A nanobody against the ferredoxin subunit of toluene 1,2-dioxygenase

Target, the ferredoxin subunit from Actinomycetes: MALQIACTTDDLGPEEAKLVELVGAAGTVPVAVVRDADGEFHAISDVCSHGAVSLSDGEVEGCLVECWLHGSQFDLRTGRPLQLPAIKPVPVYPVSVEDGNVLVDVDATVAVAS

Starting nanobody: QVQLQESGGGLVQPGGSLRLSCIASGRTFDKLVFGWFRQVPGKERTFVSGISTEFDYAYYVNSVKGRFTISRDRAKNTVYLQMNSLKPEDTAVYYCAAKQKGKRGMYWGQGTQVTVSS

In silico complex, binder last:
Amino acid sequence: MALQIACTTDDLGPEEAKLVELVGAAGTVPVAVVRDADGEFHAISDVCSHGAVSLSDGEVEGCLVECWLHGSQFDLRTGRPLQLPAIKPVPVYPVSVEDGNVLVDVDATVAVAS
Amino acid sequence: QVQLQESGGGLVQPGGSLRLSCIASGRTFDKLVFGWFRQVPGKERTFVSGISTEFDYAYYVNSVKGRFTISRDRAKNTVYLQMNSLKPEDTAVYYCAAKQKGKRGMYWGQGTQVTVSS
């Protein structure tokens, strides 16, 4: 699947997150769409890598989102956790903004140098 | 402020069922993240199940998957935990918990005892 409209740019202010359901090759993908403190949009898997809660329900601080159950913060650009390095990263999806729409490709992930 | 009141606990035989309820008051119910936790005496309170603010995505600890179901009734400001195929290891005090979306801090109920014994 190519890019899909996830939301509009007006749907989120700085440090706000929204849960959307997008369609991928393997079915519905729950995505946390997040606007960071600088106004840039990000898309990550909404499922915390512990598998226990929705990341879009957590606090956004700068370019980080917090899992409310475990307190781990994930970097929105890389999906990597900050406080508990043994925890697996969450998937990050490509985002672009076009004509006031936030577009996401859930069948691709942002490559992260290990 | 959010106030939570659990009910539905009790004594049940192995293999039996119980339905826990949690009525919430105070803040807007639709903006609350809910979860169920349980505590065995002398041990820490542990996560059992949670339900997201949007789309009611349900989450479970592995030991209860397939047996427990979390749900909410937004018209009644109530969260449920349907507990089927209960085992003695499920014996605990069960707590309803809530937080506001995007905020830190947890609100807790007083707990309801579930005892699974023959």
């Amino acid at each position: 699947m190519a890019l899909q409209i996830a939301c509009t740019t007006d749907d989120l202010g700085p440090e706000e997150a929204k849960l959307v359901e997008l369609v991928g090759a393997a079915g519905t993908v729950p995505v946390a769409v997040v606007r960071d403190a600088d106004g840039e949009f990000h898309a990550i898997s909404d499922v915390c890598s512990h598998g226990a809660v929705s990341l879009s329900d957590g606090e956004v601080e700068g370019c980080l989102v917090e899992c409310w159950l475990h307190g781990s913060q994930f970097d929105l650009r890389t999906g990597r956790p900050l406080q508990l390095p043994a925890i697996k990263p969450v998937p990050v999806y490509p985002v672009s903004v076009e004509d006031g729409n936030v577009l996401v490709d859930v069948d691709a992930t942002v490559a992260v140098a290990s | 402020q959010v106030q939570l009141q659990e009910s539905g606990g009790g004594l049940v035989q192995p293999g039996g069922s119980l339905r826990l309820s949690c009525i919430a008051s105070g803040r807007t119910f639709d903006k609350l993240v809910f979860g169920w936790f349980r505590q065995v005496p002398g041990k820490e309170r542990t996560f059992v199940s949670g339900i997201s603010t949007e789309f009611d995505y349900a989450y479970y600890v592995n030991s209860v998957k397939g047996r427990f179901t979390i749900s909410r009734d937004r018209a009644k400001n109530t969260v449920y935990l349907q507990m089927n195929s209960l085992k003695p290891e499920d014996t605990a005090v069960y707590y309803c918990a809530a937080k506001q979306k995007g905020k830190r801090g947890m609100y807790w109920g007083q707990g309801t005892q579930v005892t699974v014994s023959s």

The site combines an acidic patch on the target (Asp57, Glu59, Glu61, Glu66), hydrophobic Trp68 and Leu69, a strand carrying Leu19 and Glu21, and nearby loops. The nanobody's CDR2 faces the strand and loops, CDR3 meets the acidic patch, and framework Phe37 and Phe47 cover target Leu69. Numbering is sequential along each chain, without an antibody scheme.

All structures and binding changes here are computational predictions, not measurements. Each variant makes replacements in the reference, the best nanobody so far, which is initially the starting sequence.

1. Q: What does S52D + R104Y do? A: Predicted affinity is much lower, and the variant cannot be placed reliably. Binder Arg104 forms salt bridges with target Glu59, Glu61 and Glu66, which tyrosine cannot make. Binder Ser52 grazes target Asp57, which could repel an aspartate. Either replacement may be responsible.

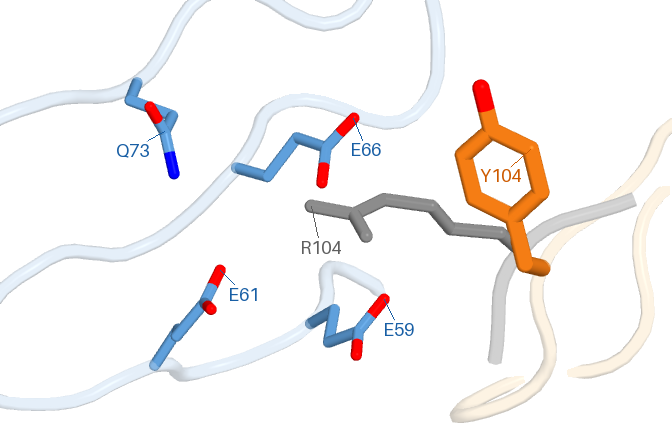
R104Y near target Glu59, Glu61, Glu66 and Gln73, with the old side chain gray, the new one orange and target residues blue. Only one of the repeated predictions is pictured each time, with dashes for its possible hydrogen bonds; the text goes by what most predictions agree on, which may be fewer bonds.

2. Q: How does F55G fare? A: It is expected to hurt, and the pose becomes uncertain. Binder Phe55 rests against target Leu19 and Glu21. Glycine has no side chain to cover them and may also loosen CDR2.

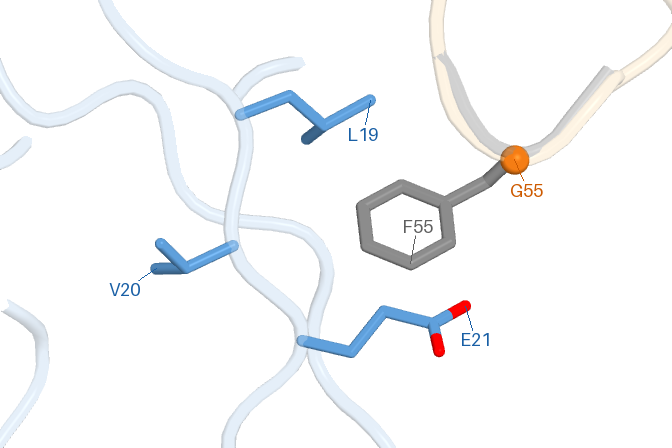
F55G, overlaid on the reference pose, beside target Leu19, Val20 and Glu21.

3. Q: What about F55L + Y59N? A: Predicted affinity is about the same, so the reference stays. Binder Leu55 keeps phenylalanine's contacts. Asn59 gives up tyrosine's contacts with target Val53 and Ser54 but hydrogen-bonds to the Ala52 backbone. Binder Lys101 gains a bond to the target Ala17 backbone, while binder Tyr57 loses its bond to target Glu21 and binder Glu54 its packing against target Leu19. These changes seem to cancel.

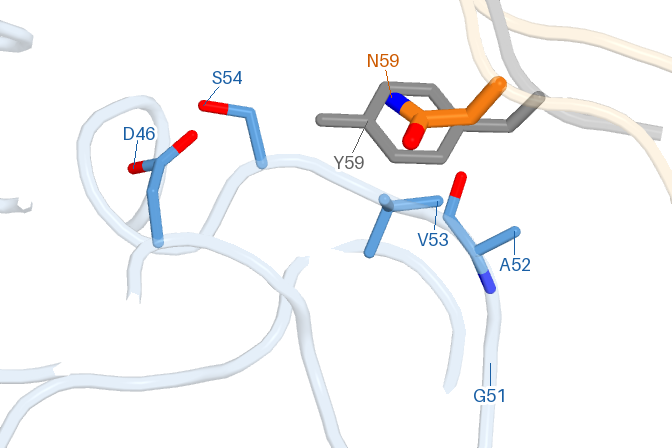
Y59N beside target Asp46 and the Gly51 to Ser54 segment.

4. Q: What follows from K101Y? A: The modelled interaction gets much weaker, with no dependable pose. Binder Lys101 forms a salt bridge with target Asp57 and a hydrogen bond to the Ser56 backbone. A neutral, bulky ring probably cannot stand in for that flexible, charged side chain.

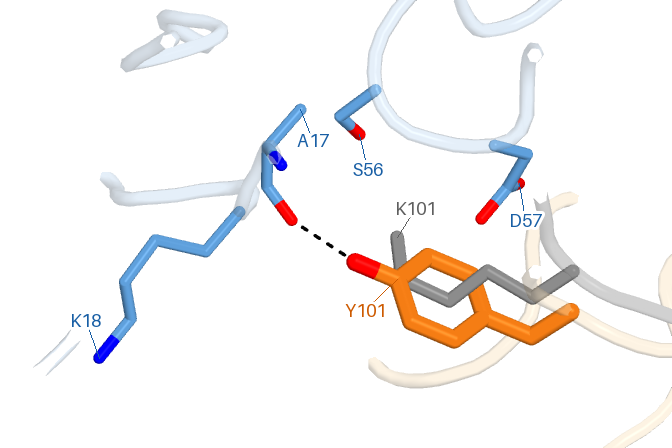
K101Y with target Ala17, Lys18, Ser56 and Asp57.

5. Q: How does F55Y + G102I compare? A: This variant is expected to be a much weaker binder, and its placement is unclear. Binder Gly102 makes a backbone-to-backbone hydrogen bond with target Asp57, an approach that branched isoleucine could obstruct. Tyr55 adds a hydroxyl near target Leu19, and the two effects cannot be separated.

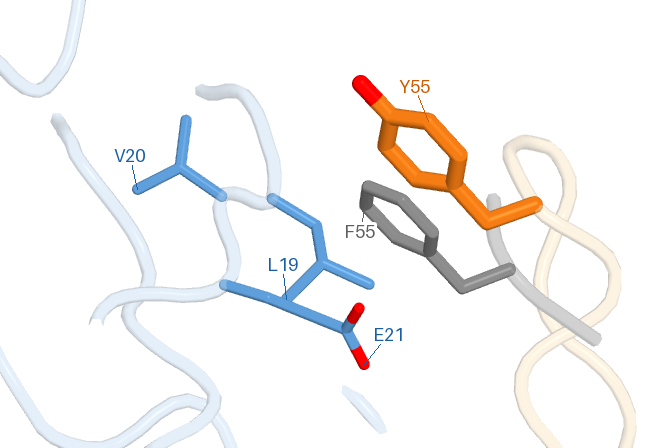
F55Y beside target Leu19, Val20 and Glu21.

6. Q: What is the effect of E54A + F55I? A: Predicted affinity is lower, and no pose is trustworthy. Binder Glu54 hydrogen-bonds to the target Leu19 backbone, which alanine's side chain cannot do. Isoleucine, branched close to the backbone, may also fit Leu19 less well than Phe55 does.

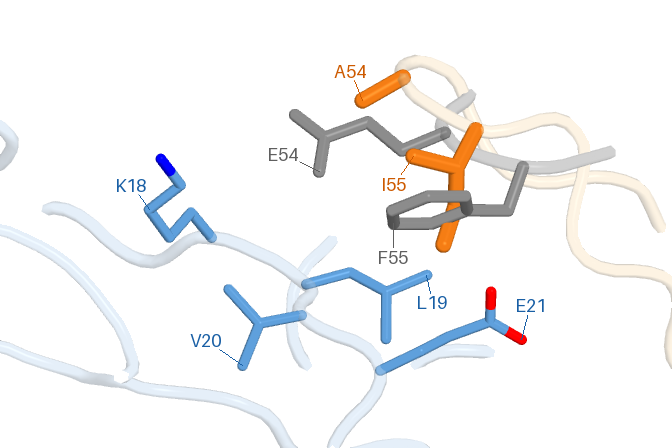
E54A + F55I along target Lys18 to Glu21.

7. Q: What happens with V33I + Y57F + K99R? A: The combination is expected to hurt greatly, leaving the binding mode unresolved. Binder Val33 and Lys99 both contact target Asp57 and Trp68, where larger side chains may not fit. Phe57 lacks the hydroxyl that bonds to target Glu21. Chemically mild replacements can evidently be costly together.

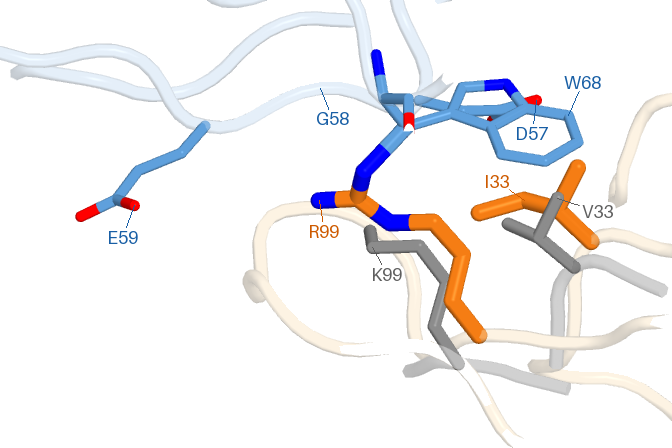
V33I + K99R near target Asp57, Gly58, Glu59 and Trp68.

8. Q: And Y57A + G102D? A: The modelled interaction becomes far weaker, without a credible pose. Alanine removes the ring that binder Tyr57 lays against target Glu21 and Pro30. Asp102 brings negative charge toward the target's acidic patch. Both are plausible causes.

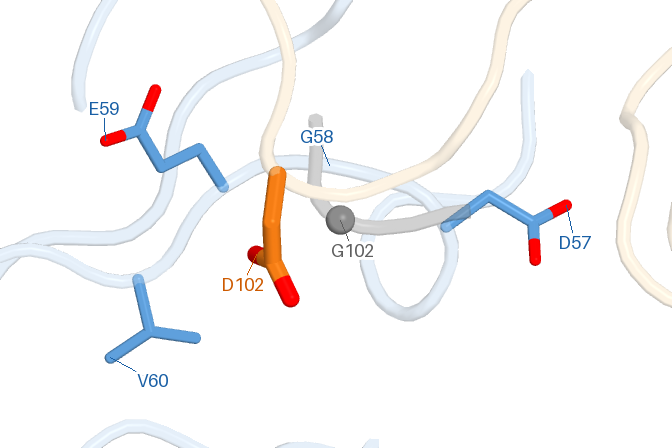
G102D, overlaid on the reference pose, beside target Asp57 to Val60.

9. Q: How does V33P + T53A + A58P fare? A: A weaker binder is expected, and its position is uncertain. Binder Val33 and Thr53 both touch target Asp57, while Ala58 has no lasting contact. Alanine drops threonine's hydroxyl, and the prolines could distort the backbone, so no single cause stands out.

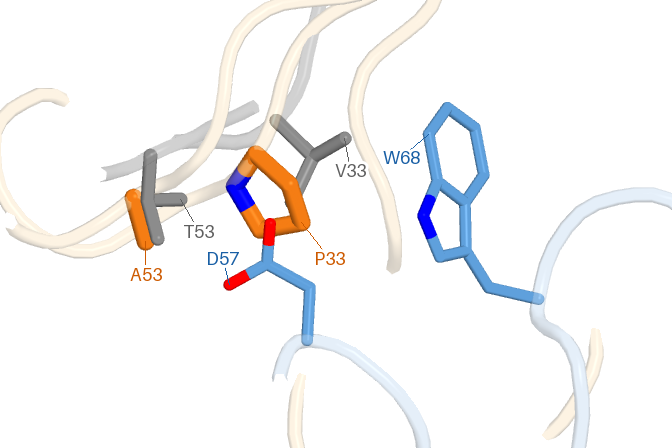
V33P + T53A with target Asp57 and Trp68.

10. Q: What does V33L + T53R + F55Y do? A: Predicted affinity falls, and the model settles on no clear arrangement. Arginine might complement target Asp57, but binder Thr53 already hydrogen-bonds to it at close range. All three side chains grow, so crowding is one possible explanation.

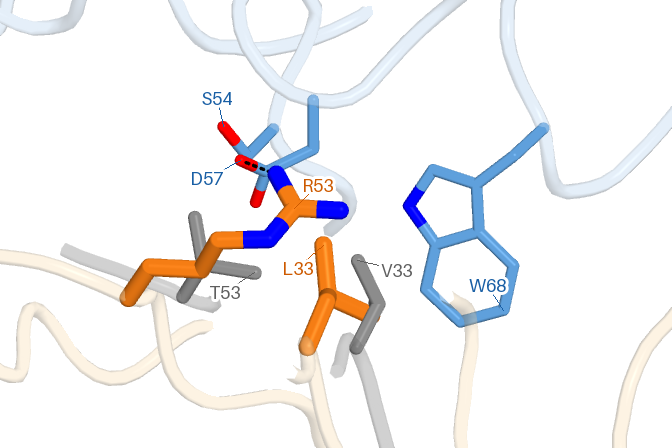
V33L + T53R near target Ser54, Asp57 and Trp68.

11. Q: What comes of V33I + S52K + F55P? A: It is expected to hurt, with the pose in doubt. Binder Ser52 lightly brushes target Leu19, Ser54 and Asp57, where lysine may lack room. Ile33 adds bulk near target Trp68, and Pro55 replaces the ring covering target Leu19.

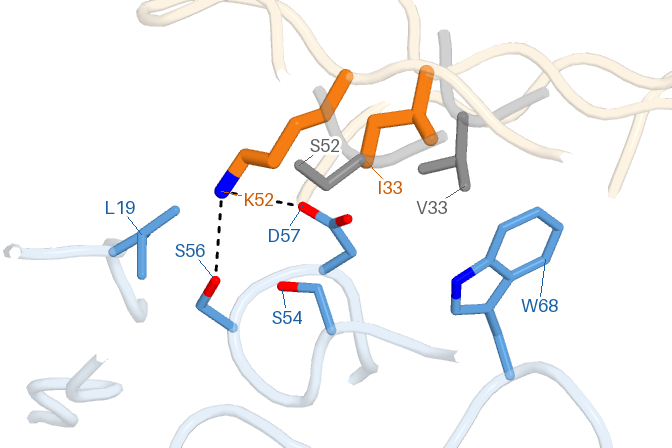
V33I + S52K among target Leu19, Ser54, Ser56, Asp57 and Trp68.

12. Q: How does T53R + K101H + R104Y compare? A: The modelled interaction gets weaker, and placement is unreliable. Binder Lys101 and Arg104, which form salt bridges to the acidic patch, become largely neutral residues. A new positive charge at position 53 apparently does not compensate.

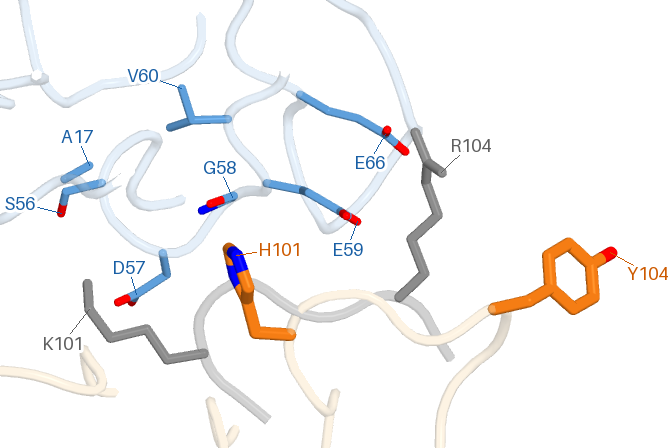
K101H + R104Y near target Ala17, Ser56 to Val60, and Glu66.

13. Q: What about F55L + Y57R + Y59N? A: Predicted affinity is much higher, and this variant becomes the reference. Binder Arg57 gives up tyrosine's contacts with target Glu21 but still touches Pro30. It adds a salt bridge to target Asp46, hydrogen bonds to that residue's backbone and to Ser54, and contact with Leu19. Binder Leu55 now also reaches target Val20, and Asn59 bonds to the target Ala52 backbone. Variant 3 differs only in lacking Y57R, so arginine accounts for the gain in this background, probably because its long, charged side chain reaches Asp46.

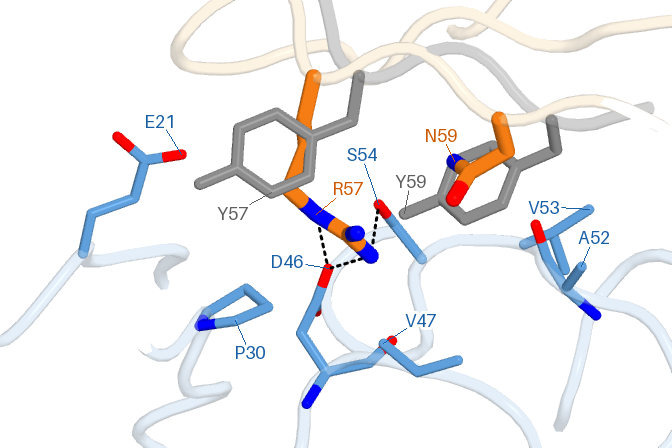
Y57R + Y59N with target Glu21, Pro30, Asp46, Val47 and Ala52 to Ser54.

14. Q: What is the effect of E54D? A: It is expected to help, and is carried forward. Binder Asp54 keeps glutamate's hydrogen bond to the target Leu19 backbone, and lies against Leu19 instead of Lys18. The shorter side chain may hold the same bond with less flexibility to lose.

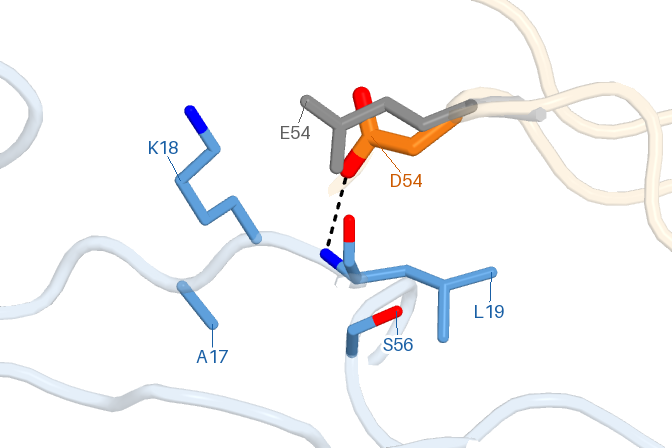
E54D beside target Ala17, Lys18, Leu19 and Ser56.

15. Q: What happens with T28D + K31R? A: Predicted affinity is essentially unchanged, and the reference stays. Neither CDR1 position makes steady contact with the target before or after, which likely explains why.

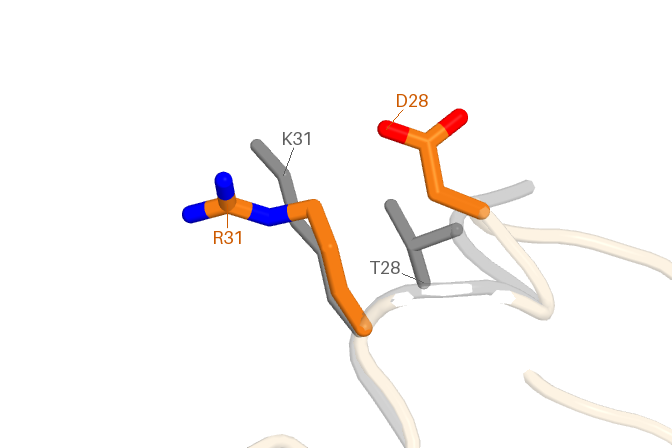
T28D + K31R, with no target residue close enough to draw.

16. Q: How does T53A + A58T fare? A: The modelled interaction gets stronger, making this the reference. Binder Ala53 loses threonine's side-chain hydrogen bond to target Asp57 but keeps the backbone one. Position 58 stays out of contact. Binder Arg57's bond to the target Asp46 backbone and binder Asn59's contact with target Val53, both seen in variant 13, register again. CDR2 may sit better, but the contacts do not show which replacement helps.

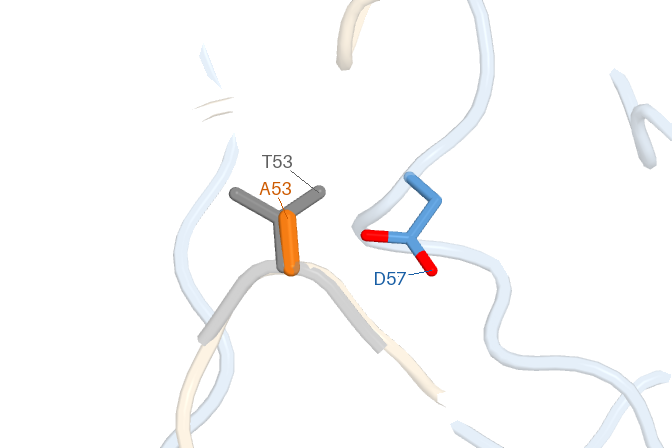
T53A beside target Asp57.

17. Q: What does K103R do? A: It is expected to make little difference, and is not kept. Both side chains are positive, and neither steadily touches the target from this CDR3 position.

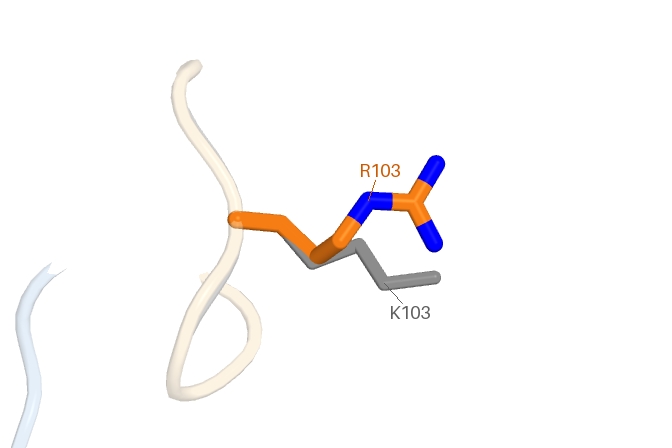
K103R, with no target residue close enough to draw.

The best design is variant 16, carrying T53A + E54D + F55L + Y57R + A58T + Y59N. It is expected to be a much stronger binder than the start, and its interface is predicted with confidence.

Final nanobody: QVQLQESGGGLVQPGGSLRLSCIASGRTFDKLVFGWFRQVPGKERTFVSGISADLDRTNYVNSVKGRFTISRDRAKNTVYLQMNSLKPEDTAVYYCAAKQKGKRGMYWGQGTQVTVSS

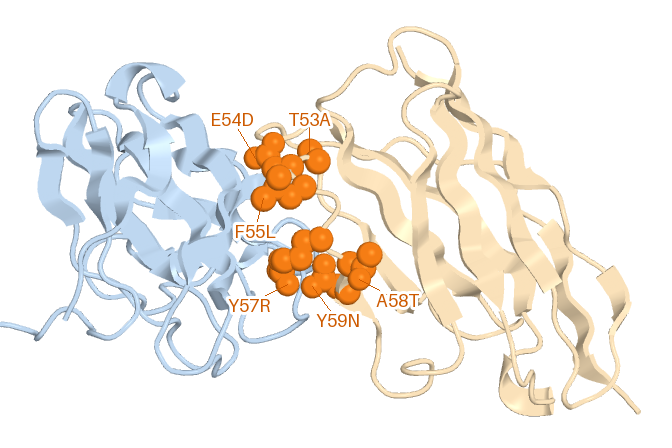
The final complex, with the target pale blue, the binder pale orange and side chains that differ from the start as orange spheres.

What does this target want from a binder? In CDR2, the predictions favor arginine at 57 to pair with target Asp46, aspartate at 54 to bond to the Leu19 backbone, and a hydrophobic side chain such as leucine at 55 to cover Leu19. Alanine suffices at 53, where the backbone binds target Asp57, and asparagine fits at 59 against target Ala52 and Val53.

In CDR3, they favor keeping Lys99, Lys101 and Gly102 around target Asp57, with Arg104 facing the target's glutamates. Binder Val33, Phe37, Phe47 and Met106 supply hydrophobic cover for target Trp68 and Leu69.

They argue most directly against glycine at binder position 55 and tyrosine at 101. Removing the charge at 104, enlarging 33, 52, 53 or 102, and introducing prolines also look unfavorable, although those changes appear only in combinations. The replacements tried at 28, 31 and 103 offer no predicted gain.